A methionine at the start of a helix stands out at this site, with residues from both antibody chains gathered around it. The target is the N,N'-diacetylchitobiose-specific enzyme IIB component of the phosphotransferase system (PTS), and the binder is an antibody Fv. Every structure and binding effect here is a computer prediction, with nothing measured.

Target sequence: MKNIVLCCAAGMSTSMLVQRMQAAAQQKGVEVSIKAVPVAEFKDNLAAADIILLGPQVKYEQAKLQAMADPFGKKVAVIDMMDYGMMKGDAVLDKALKLME

Starting Fv: VH: DVQLQESGPSLVKPSQTLSLTCSVTGDSITSGFWSWIRKFPGNRLEYMGYVAYDGNTYYNPSLKSRISITRDTSKNQYYLDLNSVTTEDTATYYCANVADFYWGQGTLVTVSA VL: DIVLTQSPATLSVTPGNSVSLSCRASQSVLLQLHWYQQKSHESPRLLIKYALIRASGIPSRFSGSGSGTDFTLSINSVETEDFGMYFCQQALDDLATFGGGTKLEIK

Predicted structure:
């Protein structure tokens, strides 16, 4: 089971994206755990995560957070603005799965 | 097809509670965000709040002390209660899912002595 | 609160001419900005979703542009059926908000 952690601003759009990613995982028969946390909680979730996804609103944090994740061998990737903006949960999930291969 | 239908009284007296029902067909309210929105005379729209797929609620801070949004998942319905209404609460009330772009037809509620 | 400011408040146009309607957000809403048309006694009709994408069944004379804080709805060659209210709406945060609207009327 793969653990996907989204570091995004809280709100209706982030919660909806997570739900659509979960639905896509269920439809594909893929076992994943998906949750969203604020950027401030990044450190607390790093060890448990297999991949960290950043919302486009916090893209400017990517280099800093990747440097913190590197010792753990973990990828910090920014969610594509179109995928986030249009709530394309299947696309976000597919890209995350590809990055964890 | 997803359909939302408002029901409830069209006339409410000041100081009473305005209570409305939204009946949802074609989708489950355990998925997405289910909202109440009102349109005042003069075409101003106000987002009132939502009940989400997990039962969590959010209320517009301007209404927080007076509003309650609840649901009954067995009936696939969600509800608006607005307490202590005044004539300024006269509006057309819509149930809506703004994230998936579904709207009810709206119901005019008049608050009058 | 994310405030959406629409301008102009009223836009008078002769059918056949083109118009642009503005919506400005007080902070970035990325692409989470939607355009609706509402005629008297009707529910809002979705025109453009996610700032850029025409909703199903909407004529190609409607288009949306912008991202972040500045958004435009364009109507090429306005038709008589296009007169009515237009408003923008964002749903990025938990508190969705609406613009004050632009009334499109015959000149």
């Amino acid at each position: 089971m793969k653990n996907i952690v989204l570091c995004c601003a809280a709100g209706m759009s982030t919660s909806m994206l997570v739900q659509r990613m979960q639905a896509a995982a269920q439809q594909k028969g893929v076992e994943v755990s998906i949750k969203a946390v604020p950027v401030a909680e990044f450190k607390d979730n790093l060890a448990a995560a297999d991949i960290i996804l950043l919302g486009p609103q916090v893209k400017y944090e990517q280099a800093k957070l990747q440097a913190m994740a590197d010792p753990f061998g973990k990828k910090v990737a920014v969610i594509d603005m179109m995928d986030y903006g249009m709530m394309k949960g299947d696309a976000v999930l597919d890209k995350a799965l590809k990055l964890m291969e | 097809d997803v359909q939302l239908q408002e029901s409830g009284p069209s006339l409410v007296k000041p100081s009473q509670t305005l209570s409305l029902t939204c009946s949802v067909t074609g989708d489950s309210i355990t998925s997405g965000f289910w909202s109440w929105i009102r349109k005042f005379p003069g075409n101003r729209l106000e987002y009132m709040g939502y009940v989400a797929y997990d039962g969590n609620t959010y209320y517009n801070p301007s209404l927080k002390s007076r509003i309650s949004i609840t649901r009954d998942t067995s009936k696939n319905q969600y509800y608006l209660d607005l307490n202590s209404v005044t004539t300024e609460d006269t509006a057309t009330y819509y149930c809506a899912n703004v994230a998936d772009f579904y709207w009810g037809q709206g119901t005019l509620v008049t608050v009058s002595a | 609160d994310i405030v959406l400011t629409q301008s102009p408040a009223t836009l008078s146009v002769t059918p056949g001419n083109s118009v642009s309607l503005s919506c400005r957000a007080s902070q970035s809403v990325l692409l989470q900005l939607h355009w609706y048309q509402q005629k008297s006694h009707e529910s809002p009709r979705l025109l453009i979703k996610y700032a850029l994408i025409r909703a199903s069944g909407i004529p190609s004379r409607f288009s949306g542009s912008g991202s972040g804080t500045d958004f435009t709805l364009s109507i090429n060659s306005v038709e008589t059926e296009d007169f009515g209210m237009y408003f923008c709406q964002q749903a990025l945060d938990d508190l969705a908000t609406f613009g004050g609207g632009t009334k499109l009327e015959i000149k």

H: and L: mark heavy- and light-chain residues, numbered sequentially along each chain, and unprefixed residues belong to the target. Each design makes one replacement in the running best, initially the starting Fv.

The first design puts methionine in place of H:Tyr53, in CDR-H2. Predicted verdict: neutral. Both side chains rest against Gln19, so the aromatic ring seems dispensable for that contact. Tyrosine stays.

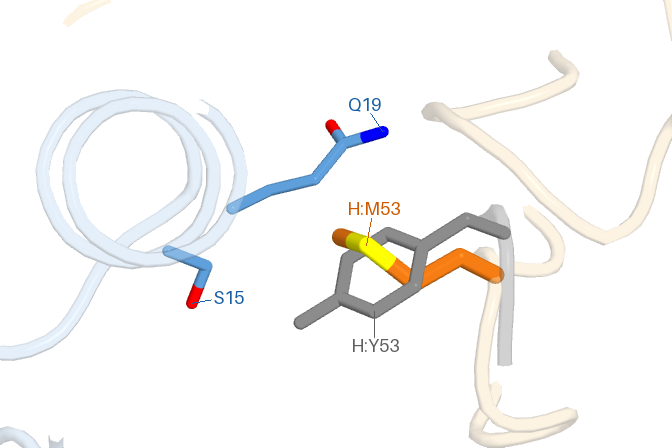
Methionine in place of H:Tyr53 near Ser15 and Gln19, with the old side chain gray, the new one orange and target residues blue. Throughout, dashed lines are the polar contacts of just the one model drawn; the description keeps to bonds found in a majority of the models.

Phenylalanine in place of L:Leu31, in CDR-L1, is predicted to neither help nor hurt binding. Leucine lies against Met82, and the ring extends that contact to Met81 and Gly85. The broader coverage brings no evident benefit, and leucine is retained.

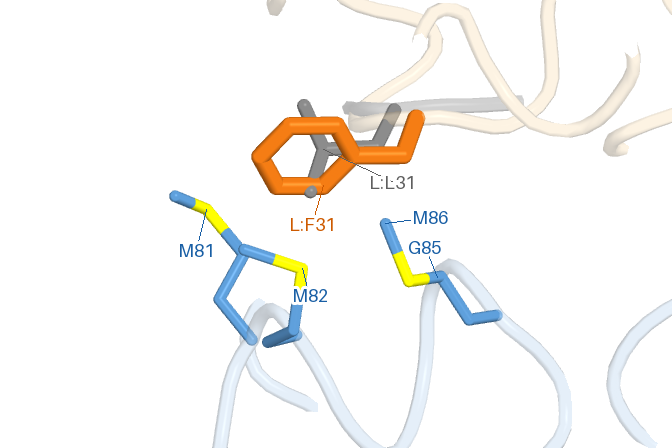
Phenylalanine in place of L:Leu31, with Met81, Met82, Gly85 and Met86.

If valine goes in place of L:Ala96, in CDR-L3, the expected result is no change. Alanine has no consistent target contact, and valine only grazes Met12, probably too lightly to matter. L:Leu30 also picks up Pro56, but the running best stands.

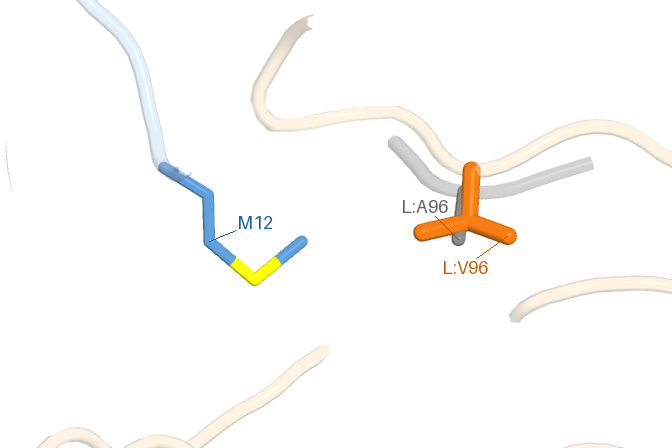
Valine in place of L:Ala96, with Met12.

With tyrosine in place of H:Phe33, in CDR-H1, the modelled interface is less stable. Either ring sits against Met12, Ser15 and Met16, and tyrosine adds a hydrogen bond to Ser15. That bond may not repay the cost of stripping water from a hydroxyl in such greasy surroundings. Phenylalanine stays.

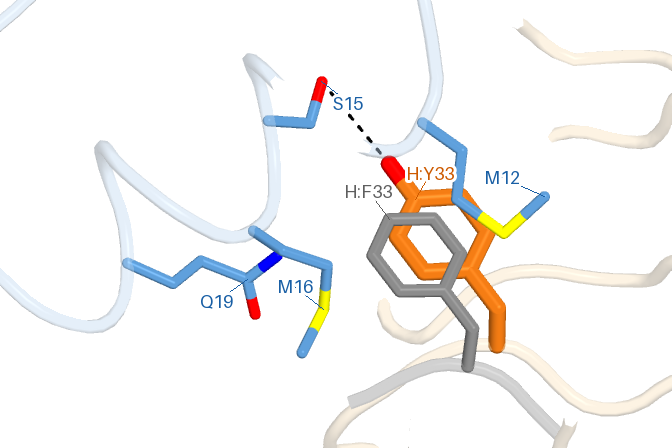
Tyrosine in place of H:Phe33, with Met12, Ser15, Met16 and Gln19.

Next is asparagine in place of H:Ser31, also in CDR-H1. Computed verdict: neutral. Serine's hydrogen bond to Gln19 gives way to a glancing contact, which suggests the bond contributes little. The replacement is set aside.

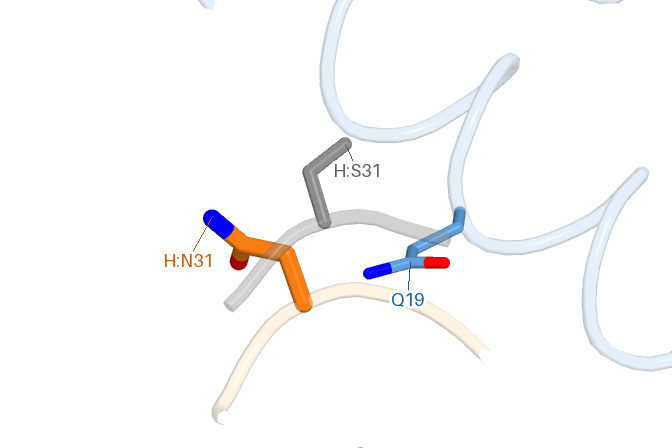
Asparagine in place of H:Ser31, with Gln19.

Methionine in place of H:Ala99, in CDR-H3, is predicted to help binding. Alanine only brushes Met16 and Arg20, whereas methionine settles against Met12, Ser13 and Met16. A long, flexible, nonpolar side chain can mould itself to other methionines, and it likely fills space that alanine leaves open. This design becomes the running best.

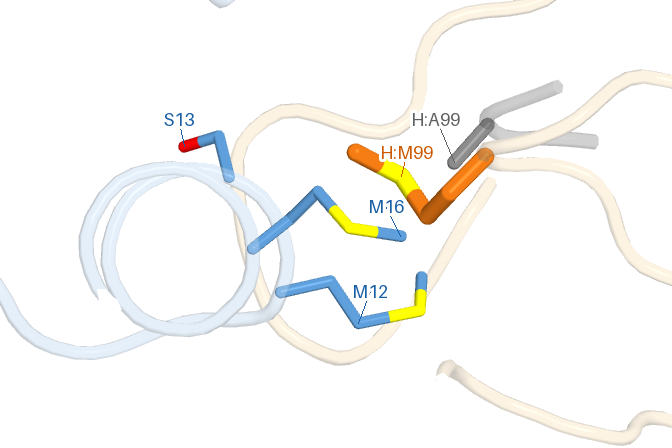
Methionine in place of H:Ala99, with Met12, Ser13 and Met16.

If phenylalanine is tried in place of L:Leu31 on this new background, the prediction is again no change. Leucine now covers Met82, Gly85 and Met86 by itself. The ring adds Met81, but L:Ile53 loses Met86, so the effects may cancel. Leucine remains.

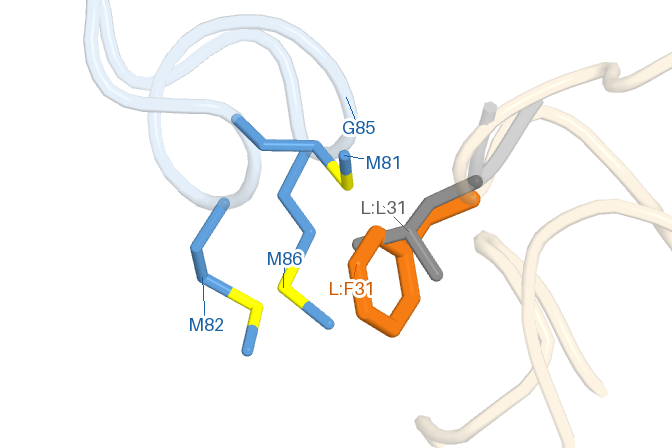
Phenylalanine in place of L:Leu31 in the H:Met99 background, with Met81, Met82, Gly85 and Met86.

With lysine in place of H:Tyr53, the modelled interface is about as stable as before. Lysine gives up the packing on Gln19 and just skims Gln22, while L:Gln32 gains a hydrogen bond to Ser13. Together with the methionine result, this suggests an undemanding position. Tyrosine is kept.

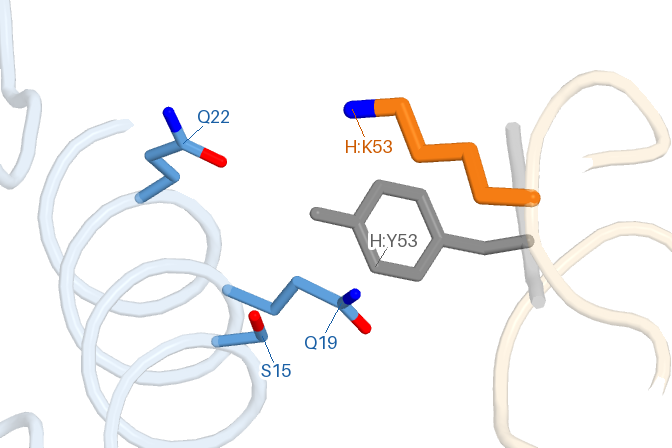
Lysine in place of H:Tyr53, with Ser15, Gln19 and Gln22.

Then comes isoleucine in place of L:Leu30, in CDR-L1. Predicted verdict: a gain. Isoleucine keeps leucine's contacts with Gln57, Met81 and Tyr84 and adds Pro56, although H:Phe33 loses Met16. The two side chains are the same size, so branching nearer the backbone presumably suits this patch better. Isoleucine joins H:Met99 in the running best.

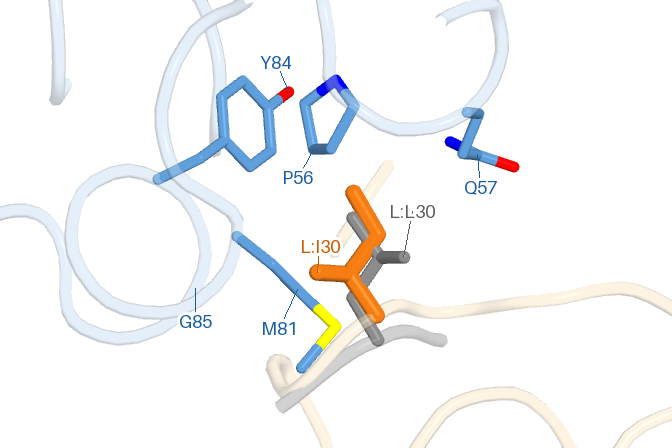
Isoleucine in place of L:Leu30, with Pro56, Gln57, Met81, Tyr84 and Gly85.

Glutamate in place of L:Ser28, in the same loop, is computed to help binding. Serine is in faint contact with Gln57, and glutamate has no lasting target contact at all. Elsewhere, H:Phe33 regains Met16, L:Tyr50 trades Met87 for Gly85, and L:Leu31 lets go of Gly85 and Met86. These shifts do not clearly explain the gain, which could reflect loop shape or longer-range electrostatics. Glutamate is carried into the running best.

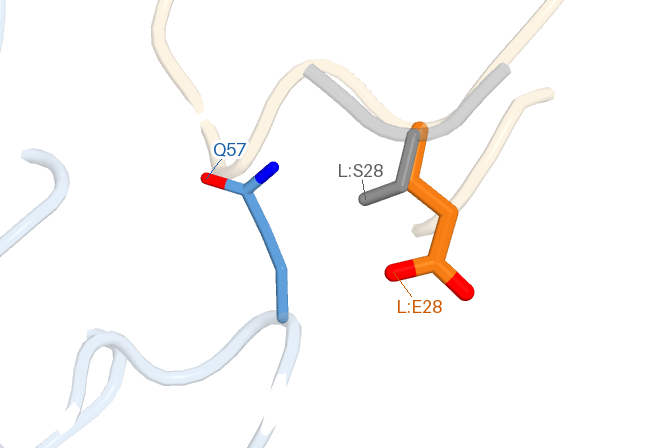
Glutamate in place of L:Ser28, with Gln57.

If asparagine goes in place of H:Gly32, in CDR-H1, the forecast for binding is no change. Glycine is barely within reach of Met16, whereas asparagine leans on it, and H:Met99 picks up Met87. A polar amide may gain little from covering a nonpolar side chain. Glycine stays.

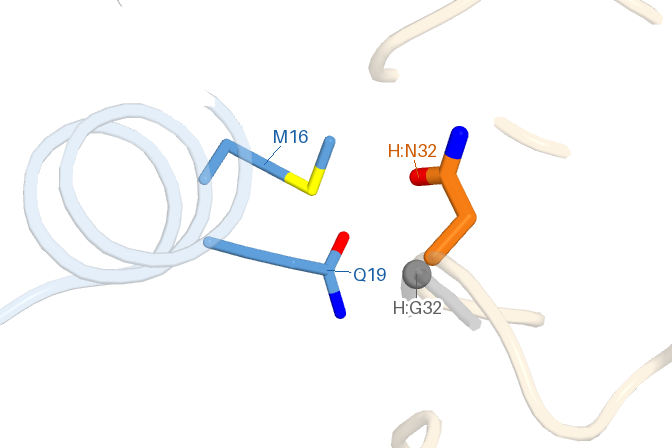
Asparagine in place of H:Gly32, with Met16 and Gln19.

With leucine in place of L:Ala96, the predicted interface is less stable. Leucine turns alanine's marginal contact with Met12 into real packing, but L:Leu92 loses Tyr84. Since valine was tolerated in the starting Fv, leucine may be just large enough to crowd the site and shift CDR-L3. Alanine is retained.

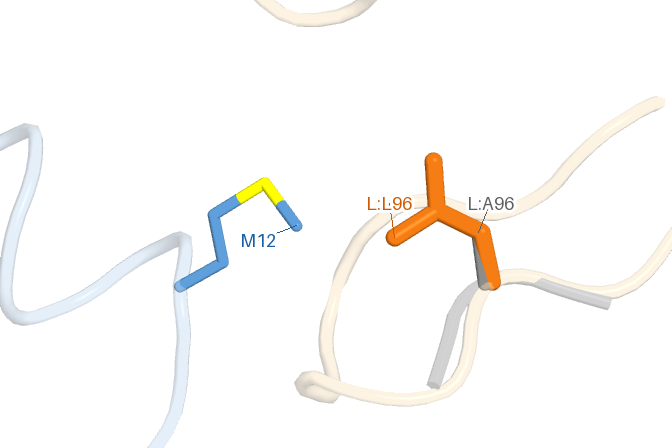
Leucine in place of L:Ala96, with Met12.

The next design has glycine in place of L:Ala91, in CDR-L3. Computed verdict: neutral. Both residues only graze Met12 and Ser13, so the methyl group appears to add little. H:Val98 slips off Met12 without an evident penalty, and the running best is unchanged.

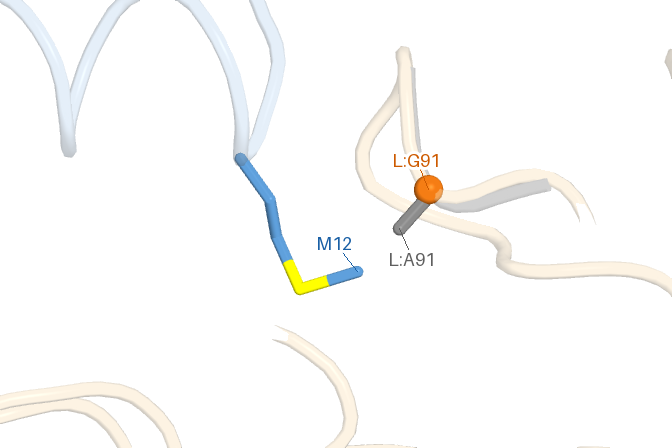
Glycine in place of L:Ala91, with Met12.

Proline in place of L:Leu92, also in CDR-L3, is predicted to hurt binding. Leucine hydrogen-bonds to Ser13 through its backbone and rests its side chain on Tyr84. Proline loses all of this, merely brushing Met12 and Ser13, and L:Gln32 also comes away from Ser13. Proline has no backbone NH and restricts loop geometry, which probably spoils the pairing. New packing on Gly85 and Met87 elsewhere does not compensate, so leucine stays.

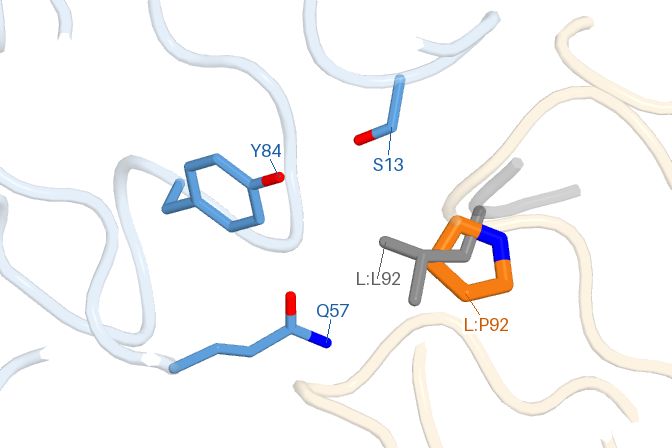
Proline in place of L:Leu92, with Ser13, Gln57 and Tyr84.

If tryptophan goes in place of L:Asp93, next door, the expected result is impaired binding. Aspartate sits lightly by Ala10, Gly11 and Met12, while tryptophan presses on Ala9 and Gln57 and makes a backbone-to-backbone hydrogen bond with Met12. However, H:Phe33 loses Met16, L:Leu92 loses Tyr84, and light-chain contacts around Gly85 and Met87 reshuffle. The bulky ring may reseat the Fv less favorably, or the lost charge may matter. Aspartate is kept.

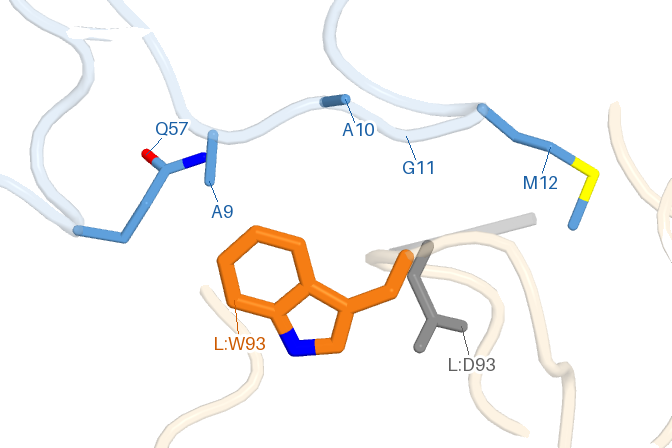
Tryptophan in place of L:Asp93, with Ala9, Ala10, Gly11, Met12 and Gln57.

The best design overall carries H:Met99, L:Ile30 and L:Glu28. It is predicted to bind far better than the starting Fv, and its interface is modelled with confidence.

Final Fv: VH: DVQLQESGPSLVKPSQTLSLTCSVTGDSITSGFWSWIRKFPGNRLEYMGYVAYDGNTYYNPSLKSRISITRDTSKNQYYLDLNSVTTEDTATYYCANVMDFYWGQGTLVTVSA VL: DIVLTQSPATLSVTPGNSVSLSCRASQEVILQLHWYQQKSHESPRLLIKYALIRASGIPSRFSGSGSGTDFTLSINSVETEDFGMYFCQQALDDLATFGGGTKLEIK

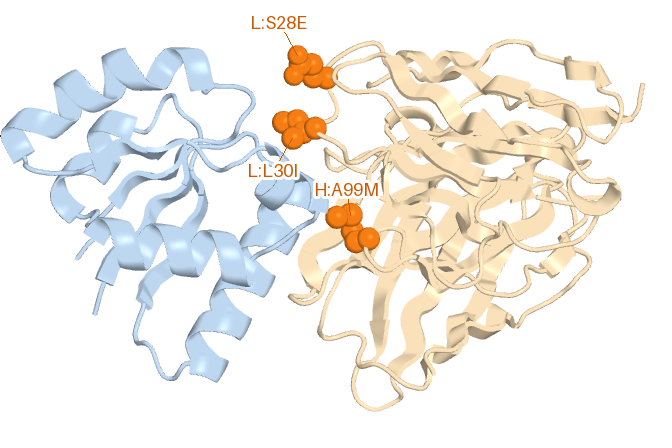
The final complex, with the target pale blue, the binder pale orange and side chains that differ from the start as orange spheres.

For this target, the predictions favor nonpolar packing around Met12 and Met16: phenylalanine at H:33 and a flexible methionine at H:99, with H:Tyr50 and H:Val98 also covering Met12. On the light chain they favor isoleucine at L:30, against Pro56, Gln57 and Tyr84, and glutamate at L:28, for reasons that remain unclear. L:92 appears to need a residue that can offer its backbone to Ser13, as leucine does.

The final model also holds a salt bridge from H:Asp100 to Arg20, hydrogen bonds from L:Asp94 and L:Gln32 to the backbones of Met12 and Gly85, and packing of L:Tyr50 and L:Ile53 on Met86. None of those binder residues was varied, so their importance is untested. H:31, H:32, H:53, L:31 and L:91 tolerate the alternatives tried.

The predictions argue against a hydroxyl on the H:33 ring, proline at L:92, tryptophan at L:93 and leucine at L:96. All but the proline add contacts at their own position and still fare worse, so judge a replacement by its chemistry and its effect on the whole interface.